Designing a minibinder against a phage tail assembly protein

The target is a phage tail assembly protein from Enterobacterales, or possibly one domain of it. The site lies mostly on helices and mixes hydrophobic patches with charged side chains.

Target sequence: MMTETMKASGTLALGVEYNGEMHRDYVLRLPTVGDEIDASDADVPDSGFGVALMAACLEKLGTIPKENLTYDLLRGLLSEDYEQLRVARDELKKKLKPESGAGGTSDTPASGSGDTATATKTSGR

Starting binder, 93 residues: SSFERFKRKVKRELREVLEEAKKAGAPQEVIDFIKTLIDIVEETGYVGFLYYRGRRVMREHGLWEIWKSFLRRLRRILENEGYFSYFDDDDDQ

The two are predicted to dock like this:
Amino acid sequence: MMTETMKASGTLALGVEYNGEMHRDYVLRLPTVGDEIDASDADVPDSGFGVALMAACLEKLGTIPKENLTYDLLRGLLSEDYEQLRVARDELKKKLKPESGAGGTSDTPASGSGDTATATKTSGR
Amino acid sequence: SSFERFKRKVKRELREVLEEAKKAGAPQEVIDFIKTLIDIVEETGYVGFLYYRGRRVMREHGLWEIWKSFLRRLRRILENEGYFSYFDDDDDQ
Repeated sequence: MMTETMKASGTLALGVEYNGEMHRDYVLRLPTVGDEIDASDADVPDSGFGVALMAACLEKLGTIPKENLTYDLLRGLLSEDYEQLRVARDELKKKLKPESGAGGTSDTPASGSGDTATATKTSGR
Repeated sequence: SSFERFKRKVKRELREVLEEAKKAGAPQEVIDFIKTLIDIVEETGYVGFLYYRGRRVMREHGLWEIWKSFLRRLRRILENEGYFSYFDDDDDQ
């Protein structure tokens, strides 16, 4: 089951070739703890961790099967396309941890989802 | 933004680890590894690699006390910025 509220989508400038076609339309999500563990254990250079993690974040890239959205595939992206994915993921992460000046820098963002009466009244958030 | 502030704080602490490792006589491969960690934090903003790979590397090279001190400071940054701590039980002991 997909939750559309915590996904980012868009179209890459060039994309990546797969089976003779260029694939540009992406959907990504934030990584899970398991994604970070798997990317940390991946047989890739340490400097490639970011790309391995992004591969785990991609739910779709064109019609490429999910199991083929890999580090090796994403190494073929234009740097500008990779940056677009990175920025999209950062923007999605900001939605989880909205900025808050009230309540100080300590635990305010960590309590944001359950801190105000509005959040508890609209459990369908 | 608080996300950019978070990354800056983590990178600052890793630069302190880098200096501490140099003073402890760490081999160049450990120095280069710490520099890579700084780059990973800047690129991704995720710290899981520090907990999973960083812990192993620093322990294997006899730098565990330096690393434990860093992980305690990282936990404080995560809590102050409103992020999860991943594997705090070992790091707090």

Every structure here is a computed model, and every outcome is a prediction drawn from those models rather than a measurement. Each variant puts two mutations into the template, the best binder so far. Mutated residues belong to the binder, and the partners they touch belong to the target.

What happens if we change tyrosine 52 to isoleucine and glutamate 79 to arginine? Tyr52, in helix 3, rests on target Ile37 and Ser40, while Glu79, in helix 4, has no stable partner. The variant ranks far higher and becomes the template. Ile52 keeps both contacts, Arg79 finds none, and the binder shifts. A compact hydrophobic side chain may suit this patch, but neither mutation can be credited alone.

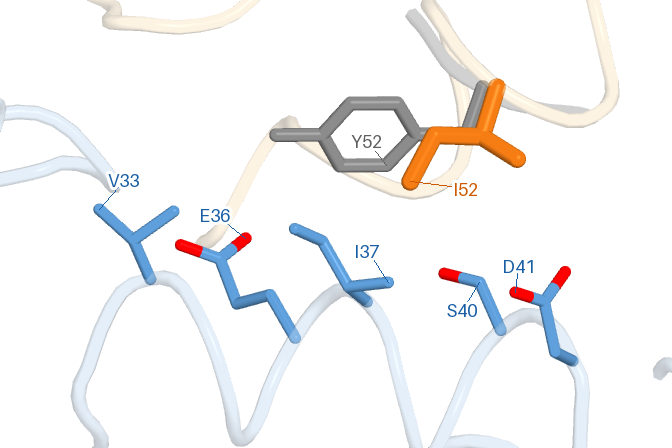
Tyrosine 52 to isoleucine near target Ile37 and Ser40, with the old side chain gray, the new one orange and the target blue. In every panel, a dashed line is a polar contact in that particular model; only those that persist from model to model count as bonds in the text.

How about tyrosine 86 to asparagine with phenylalanine 87 to tyrosine? Both sit in the binder's last loop against target Val33, and Phe87 also reaches Glu36 and Ile37. This pair ranks lower. Both new residues touch only Val33, suggesting that added polarity suits this largely hydrophobic spot poorly.

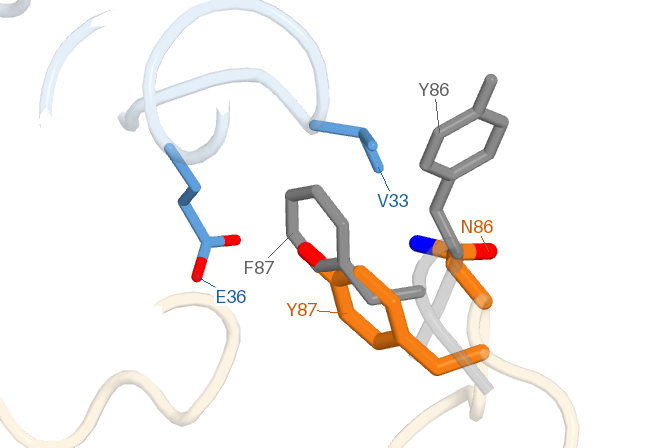
Tyrosine 86 to asparagine and phenylalanine 87 to tyrosine near target Val33 and Glu36, with the old binder overlaid on the new pose.

What follows from glutamate 4 to proline and tyrosine 86 to phenylalanine? Glu4, in helix 1, lies near the like-charged target Asp90, and Tyr86 touches Val33. By the model, binding is less likely. Phe86 holds on to Val33, while Pro4 has no lasting contact. Proline may disturb the helix start, as binder Phe3 loses target Lys94.

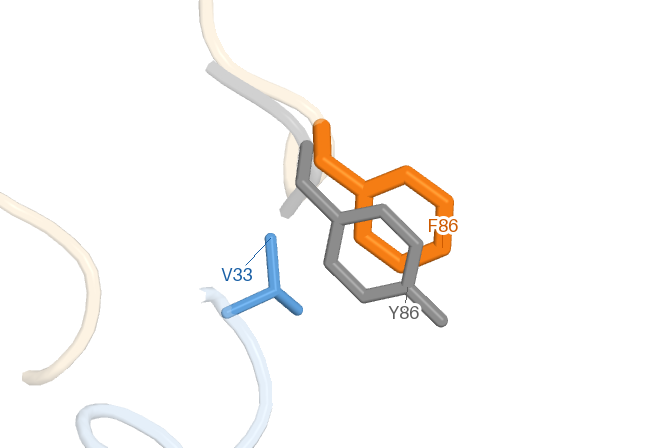
Tyrosine 86 to phenylalanine beside target Val33, with the old binder overlaid on the new pose.

Where do phenylalanine 3 to tryptophan and asparagine 80 to glutamate lead? Phe3, in helix 1, lies against target Asp90, Lys93 and Lys94, while Asn80, in helix 4, grazes Pro109. The variant ranks higher, and both mutations join the template. Trp3 gives up Lys94 but keeps the other two and adds a hydrogen bond to Asp90, which phenylalanine's ring cannot make. That bond is a plausible cause, though Glu80, with no stable partner, could contribute.

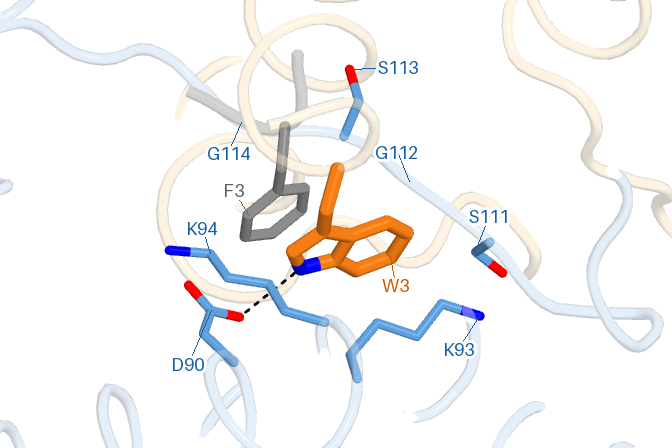
Phenylalanine 3 to tryptophan near target Asp90, Lys93 and Lys94.

What if we shorten glutamate 4 to aspartate and valine 47 to alanine? Glu4 now lies along target Lys94 and forms a salt bridge with it, while Val47, in helix 3, brushes Glu36. The result ranks far lower. Ala47 still brushes Glu36, and Asp4 keeps the bridge but loses the packing, so length may matter alongside charge.

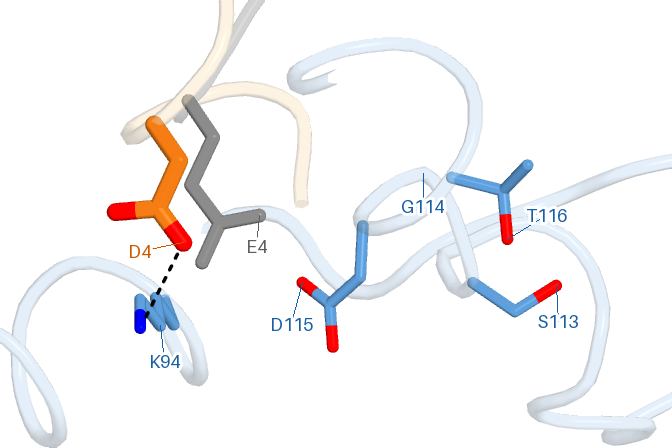
Glutamate 4 to aspartate beside target Lys94.

How do arginine 15 to aspartate and serine 85 to phenylalanine fare? Neither Arg15, in helix 1, nor Ser85, in the last loop, touches the target consistently. The model finds this variant far less likely to bind. The new residues gain no partners, and binder Thr44 slips off target Leu53. The contacts hardly explain so large a drop.

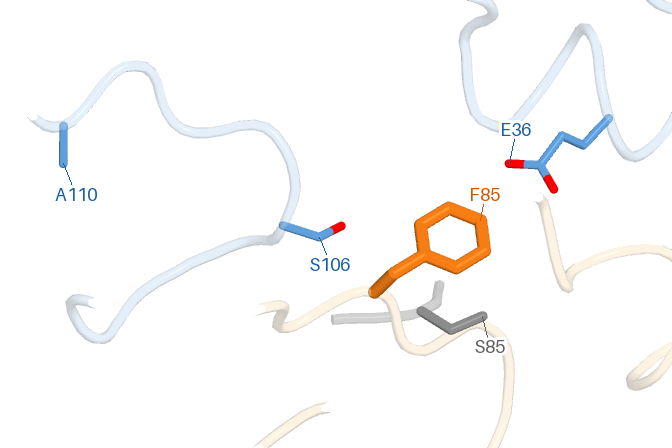
Serine 85 to phenylalanine, with target Glu36, Ser106 and Ala110.

What comes of tryptophan 3 to glutamate with phenylalanine 87 to aspartate? Trp3 meets target Asp90 and Lys93, and Phe87 covers Val33, Glu36 and Ile37. The ranking falls steeply. Glu3 forms a salt bridge with Lys93 but loses Asp90, and Asp87 leaves its patch. One new charge pair probably cannot replace two well-seated rings.

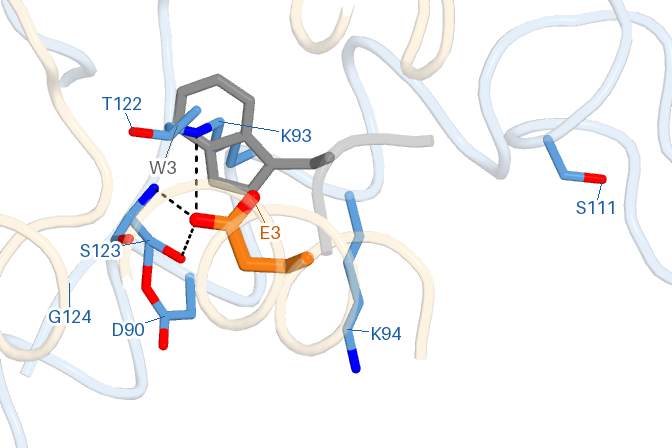
Tryptophan 3 to glutamate near target Asp90, Lys93 and Lys94.

And glutamate 43 to glycine with glutamate 80 to tryptophan? Glu43, in helix 2, touches target Gly50 and hydrogen-bonds to Tyr82, while Glu80 has no regular partner. This variant ranks much lower. Gly43 merely grazes target Arg86, and Trp80 adds no contact. The lost bond and glycine's tendency to loosen helices may both count.

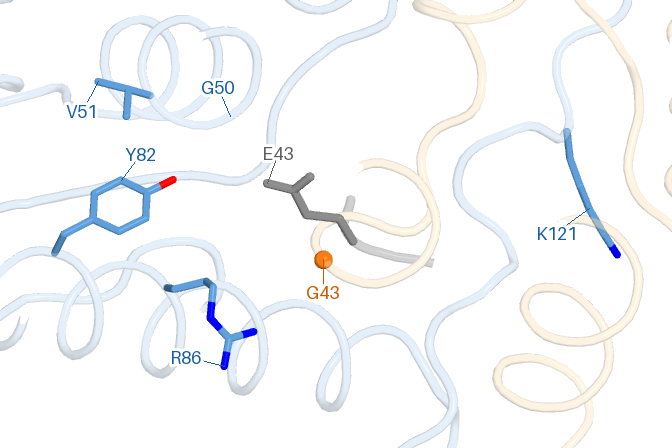
Glutamate 43 to glycine near target Gly50, Tyr82 and Arg86.

What do tryptophan 3 to arginine and tryptophan 64 to tyrosine do? Trp3 engages target Asp90 and Lys93, whereas Trp64, in helix 4, makes no stable target contact. Binding becomes far less likely, by the model. Tyr64 stays unengaged, and Arg3 loses Asp90 while bringing a positive charge beside Lys93. Repulsion may add to the cost of losing the ring.

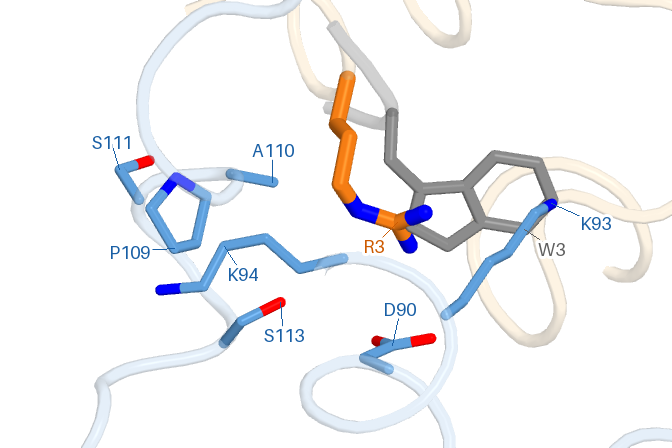
Tryptophan 3 to arginine near target Asp90 and Lys93.

How does the binder take phenylalanine 33 to lysine and valine 47 to threonine? Phe33, in helix 2, skims target Asp46, and Val47 skims Glu36. It ranks far lower. Lys33 gains a salt bridge to Asp46 and Thr47 still skims Glu36, but binder Glu43 loses target Gly50 and binder Phe87 loses target Glu36. The shifted pose may cost more than the bridge returns.

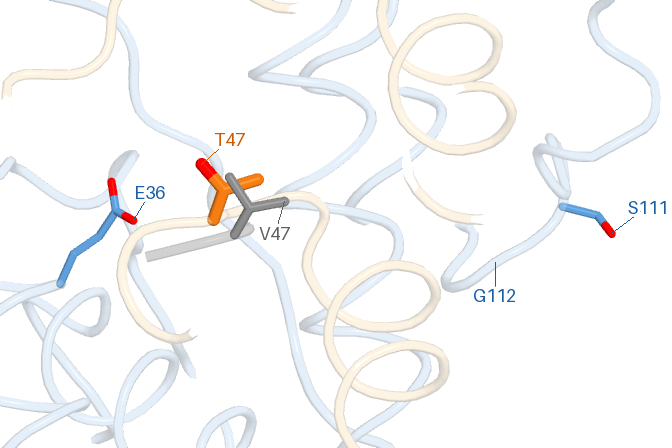
Valine 47 to threonine beside target Glu36.

What about isoleucine 40 to leucine with tyrosine 46 to methionine? Ile40, in helix 2, sits on target Phe49, and Tyr46, in the following loop, spans Pro31, Glu36 and Leu53. The variant ranks far lower, and the model cannot place it reliably. No new contacts can be read, but side-chain shape may matter here beyond hydrophobicity.

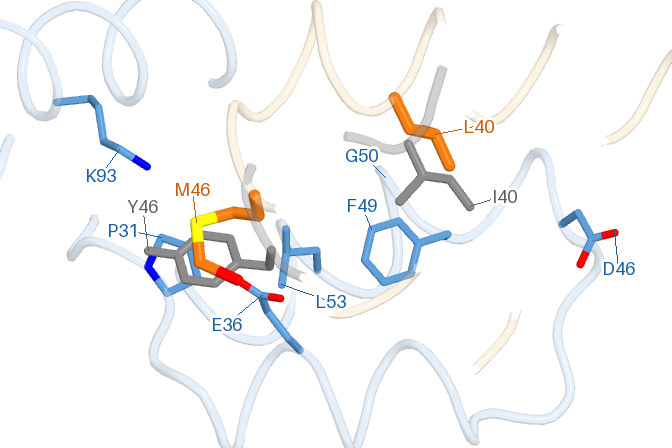
Isoleucine 40 to leucine and tyrosine 46 to methionine, with target Pro31, Glu36, Phe49 and Leu53.

What is the effect of glutamate 80 to glutamine and tyrosine 86 to tryptophan? Glu80 lacks a stable partner, and Tyr86 touches target Val33. Predicted binding is much less likely. Gln80 remains free, while Trp86 adds Ile37 and a hydrogen bond to Glu36. Elsewhere, contacts with target Leu53, Lys94 and Lys97 are lost, so the bigger ring may gain locally by displacing the binder.

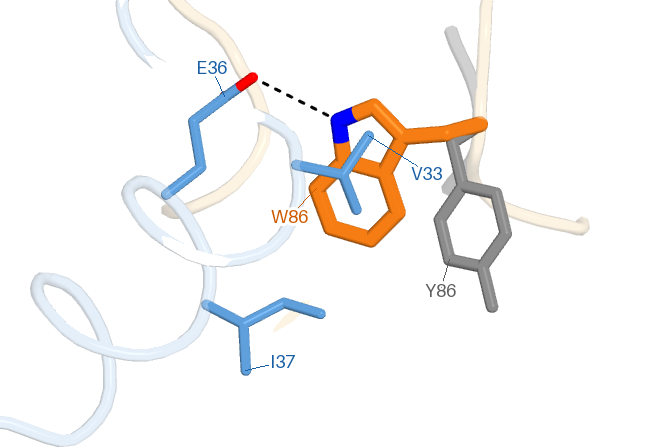
Tyrosine 86 to tryptophan near target Val33, Glu36 and Ile37.

What if we enlarge isoleucine 40 to tyrosine and valine 47 to methionine? Ile40 contacts target Phe49, and Val47 just reaches Glu36. The pair ranks far below the template. Met47 adds no contact, while Tyr40 extends to Gly50. Extra bulk may lever the binder aside, since its Trp3 loses the hydrogen bond to target Asp90.

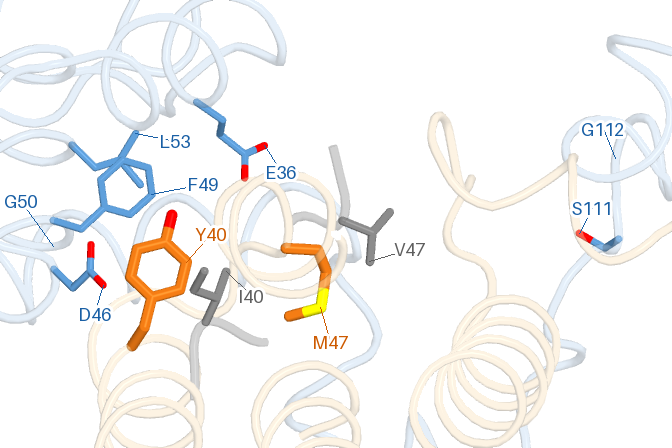
Isoleucine 40 to tyrosine and valine 47 to methionine near target Glu36, Phe49 and Gly50.

How do glutamate 43 to tryptophan and glycine 82 to serine compare with the template? Glu43 meets target Gly50 and Tyr82, and Gly82, in the last loop, brushes Lys97. They rank far lower, leaving no dependable pose. Tryptophan may fit poorly in glutamate's place, or serine may restrict the loop.

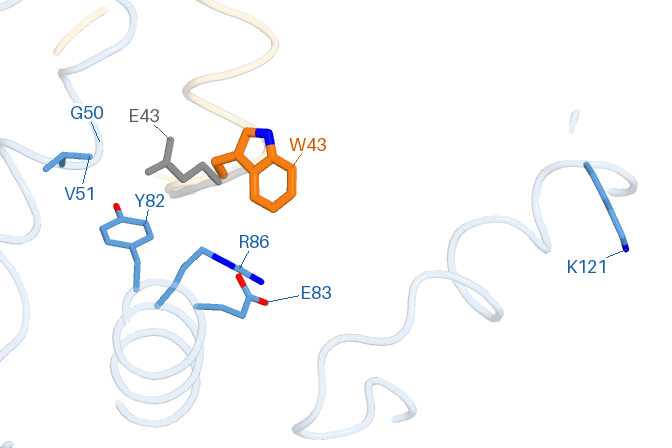
Glutamate 43 to tryptophan, with target Gly50, Tyr82 and Arg86.

And phenylalanine 6 to isoleucine with glutamate 43 to arginine? Phe6, in helix 1, has no lasting target contact, while Glu43 bonds to target Tyr82. The model rates binding far less likely and leaves the placement uncertain. Three different replacements now point to a need for glutamate's size and hydrogen bond, though none comes alone.

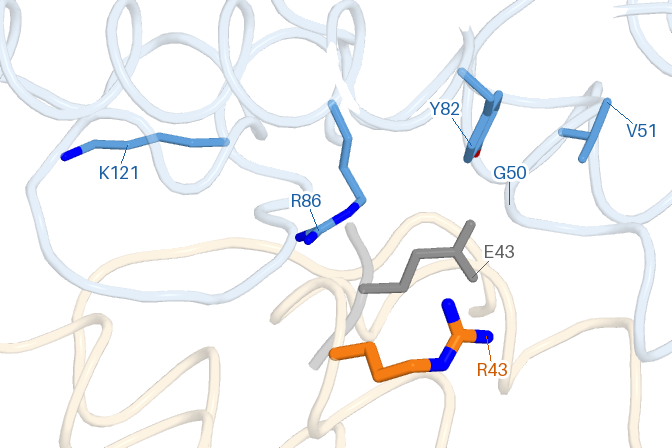
Glutamate 43 to arginine, with target Gly50, Tyr82 and Arg86.

What results from tryptophan 3 to glutamate with phenylalanine 6 to leucine? Trp3 rests on target Asp90 and Lys93, and Phe6 has no stable partner. This variant ranks much lower. Leu6 gains nothing, and Glu3 bridges to Lys93 but sits near the negative Asp90. As with the other charged replacements of Trp3, binder Glu4 loses target Lys94, suggesting that the ring positions this helix end.

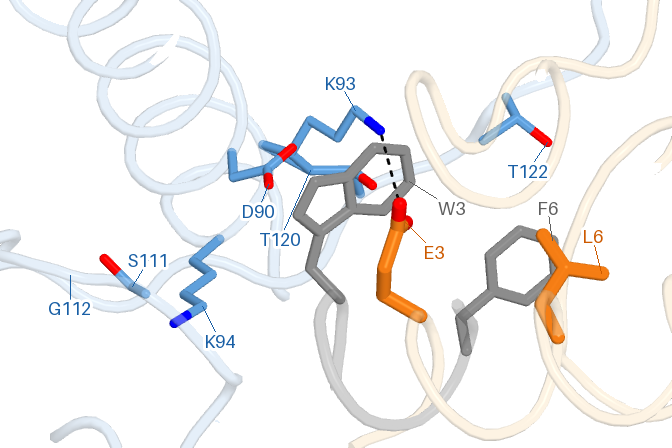
Tryptophan 3 to glutamate and phenylalanine 6 to leucine, with target Asp90, Lys93 and Lys94.

Where do tyrosine 46 to proline and arginine 53 to isoleucine leave the binder? Tyr46 covers target Pro31, Glu36 and Leu53, and Arg53, in helix 3, forms a salt bridge with target Asp46. It ranks far lower, with no trustworthy pose. Proline lacks tyrosine's reach and isoleucine lacks a charge, so either could be responsible.

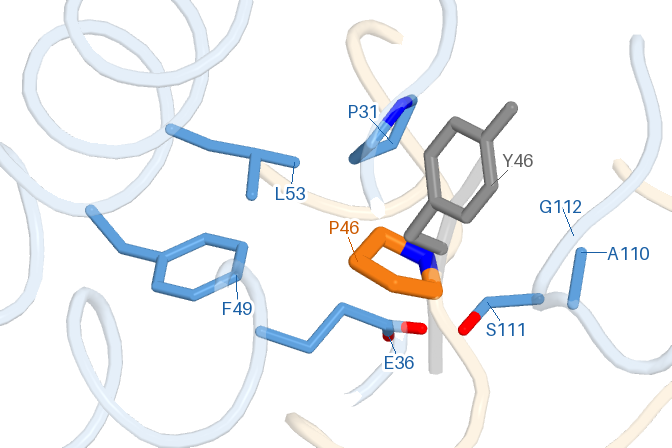
Tyrosine 46 to proline near target Pro31, Glu36 and Leu53, with the variant overlaid on the template's pose.

What happens with serine 2 to glutamate and tyrosine 83 to phenylalanine? Ser2, in helix 1, hydrogen-bonds to target Lys97 and, through its backbone, to Glu99. Tyr83, in the last loop, lies against target Lys93 and Lys97. The variant ranks lower. Glu2 only grazes Lys97, Pro98 and Glu99, and Phe83 keeps just Lys97. Either lost hydroxyl may have helped to seat this region.

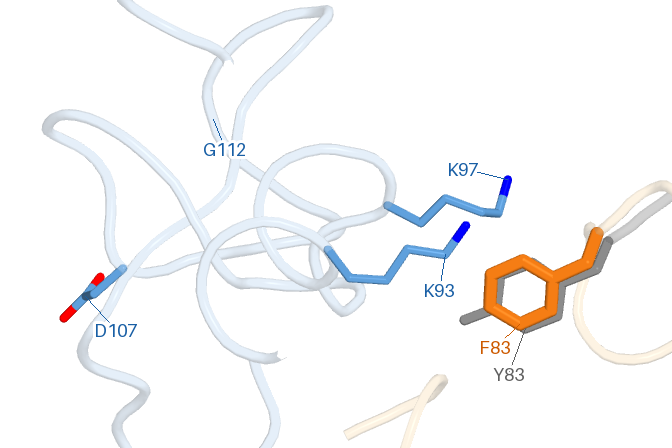
Tyrosine 83 to phenylalanine near target Lys93 and Lys97.

The best design overall is the fourth variant, which ranks far above the start and has a confidently predicted interface. It carries phenylalanine 3 to tryptophan, tyrosine 52 to isoleucine, glutamate 79 to arginine and asparagine 80 to glutamate.

Final sequence: SSWERFKRKVKRELREVLEEAKKAGAPQEVIDFIKTLIDIVEETGYVGFLYIRGRRVMREHGLWEIWKSFLRRLRRILREEGYFSYFDDDDDQ

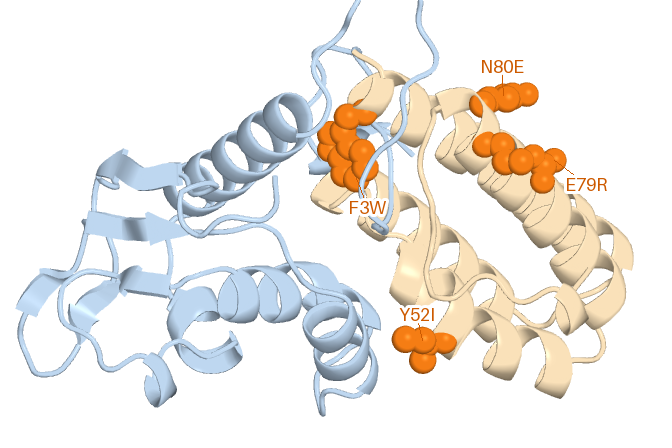
The final complex, with the target pale blue, the binder pale orange and the side chains that differ from the start as orange spheres.

What, then, does this target want? Because the mutations come in pairs, single-position preferences are inferences. At one end, the predictions favor binder Trp3, a ring that can donate a hydrogen bond, against target Asp90 and Lys93, with binder Ser2, Glu4 and Tyr83 engaging the target's nearby lysines. In the middle, they favor branched Ile40 on target Phe49, acidic Glu43 bonded to target Tyr82, aromatic Tyr46 across target Pro31, Glu36 and Leu53, and positive Arg53 opposite target Asp46. Around target Val33 and Ile37, they favor the binder's compact Ile52 and its Tyr86 and Phe87 rings.

The predictions argue against charges at binder positions 3 and 87, extra bulk at 40 and 86, a shorter side chain at 4, and replacing Glu43 or Tyr46. They also favor preserving the whole set of contacts over gaining one salt bridge or hydrogen bond at its expense.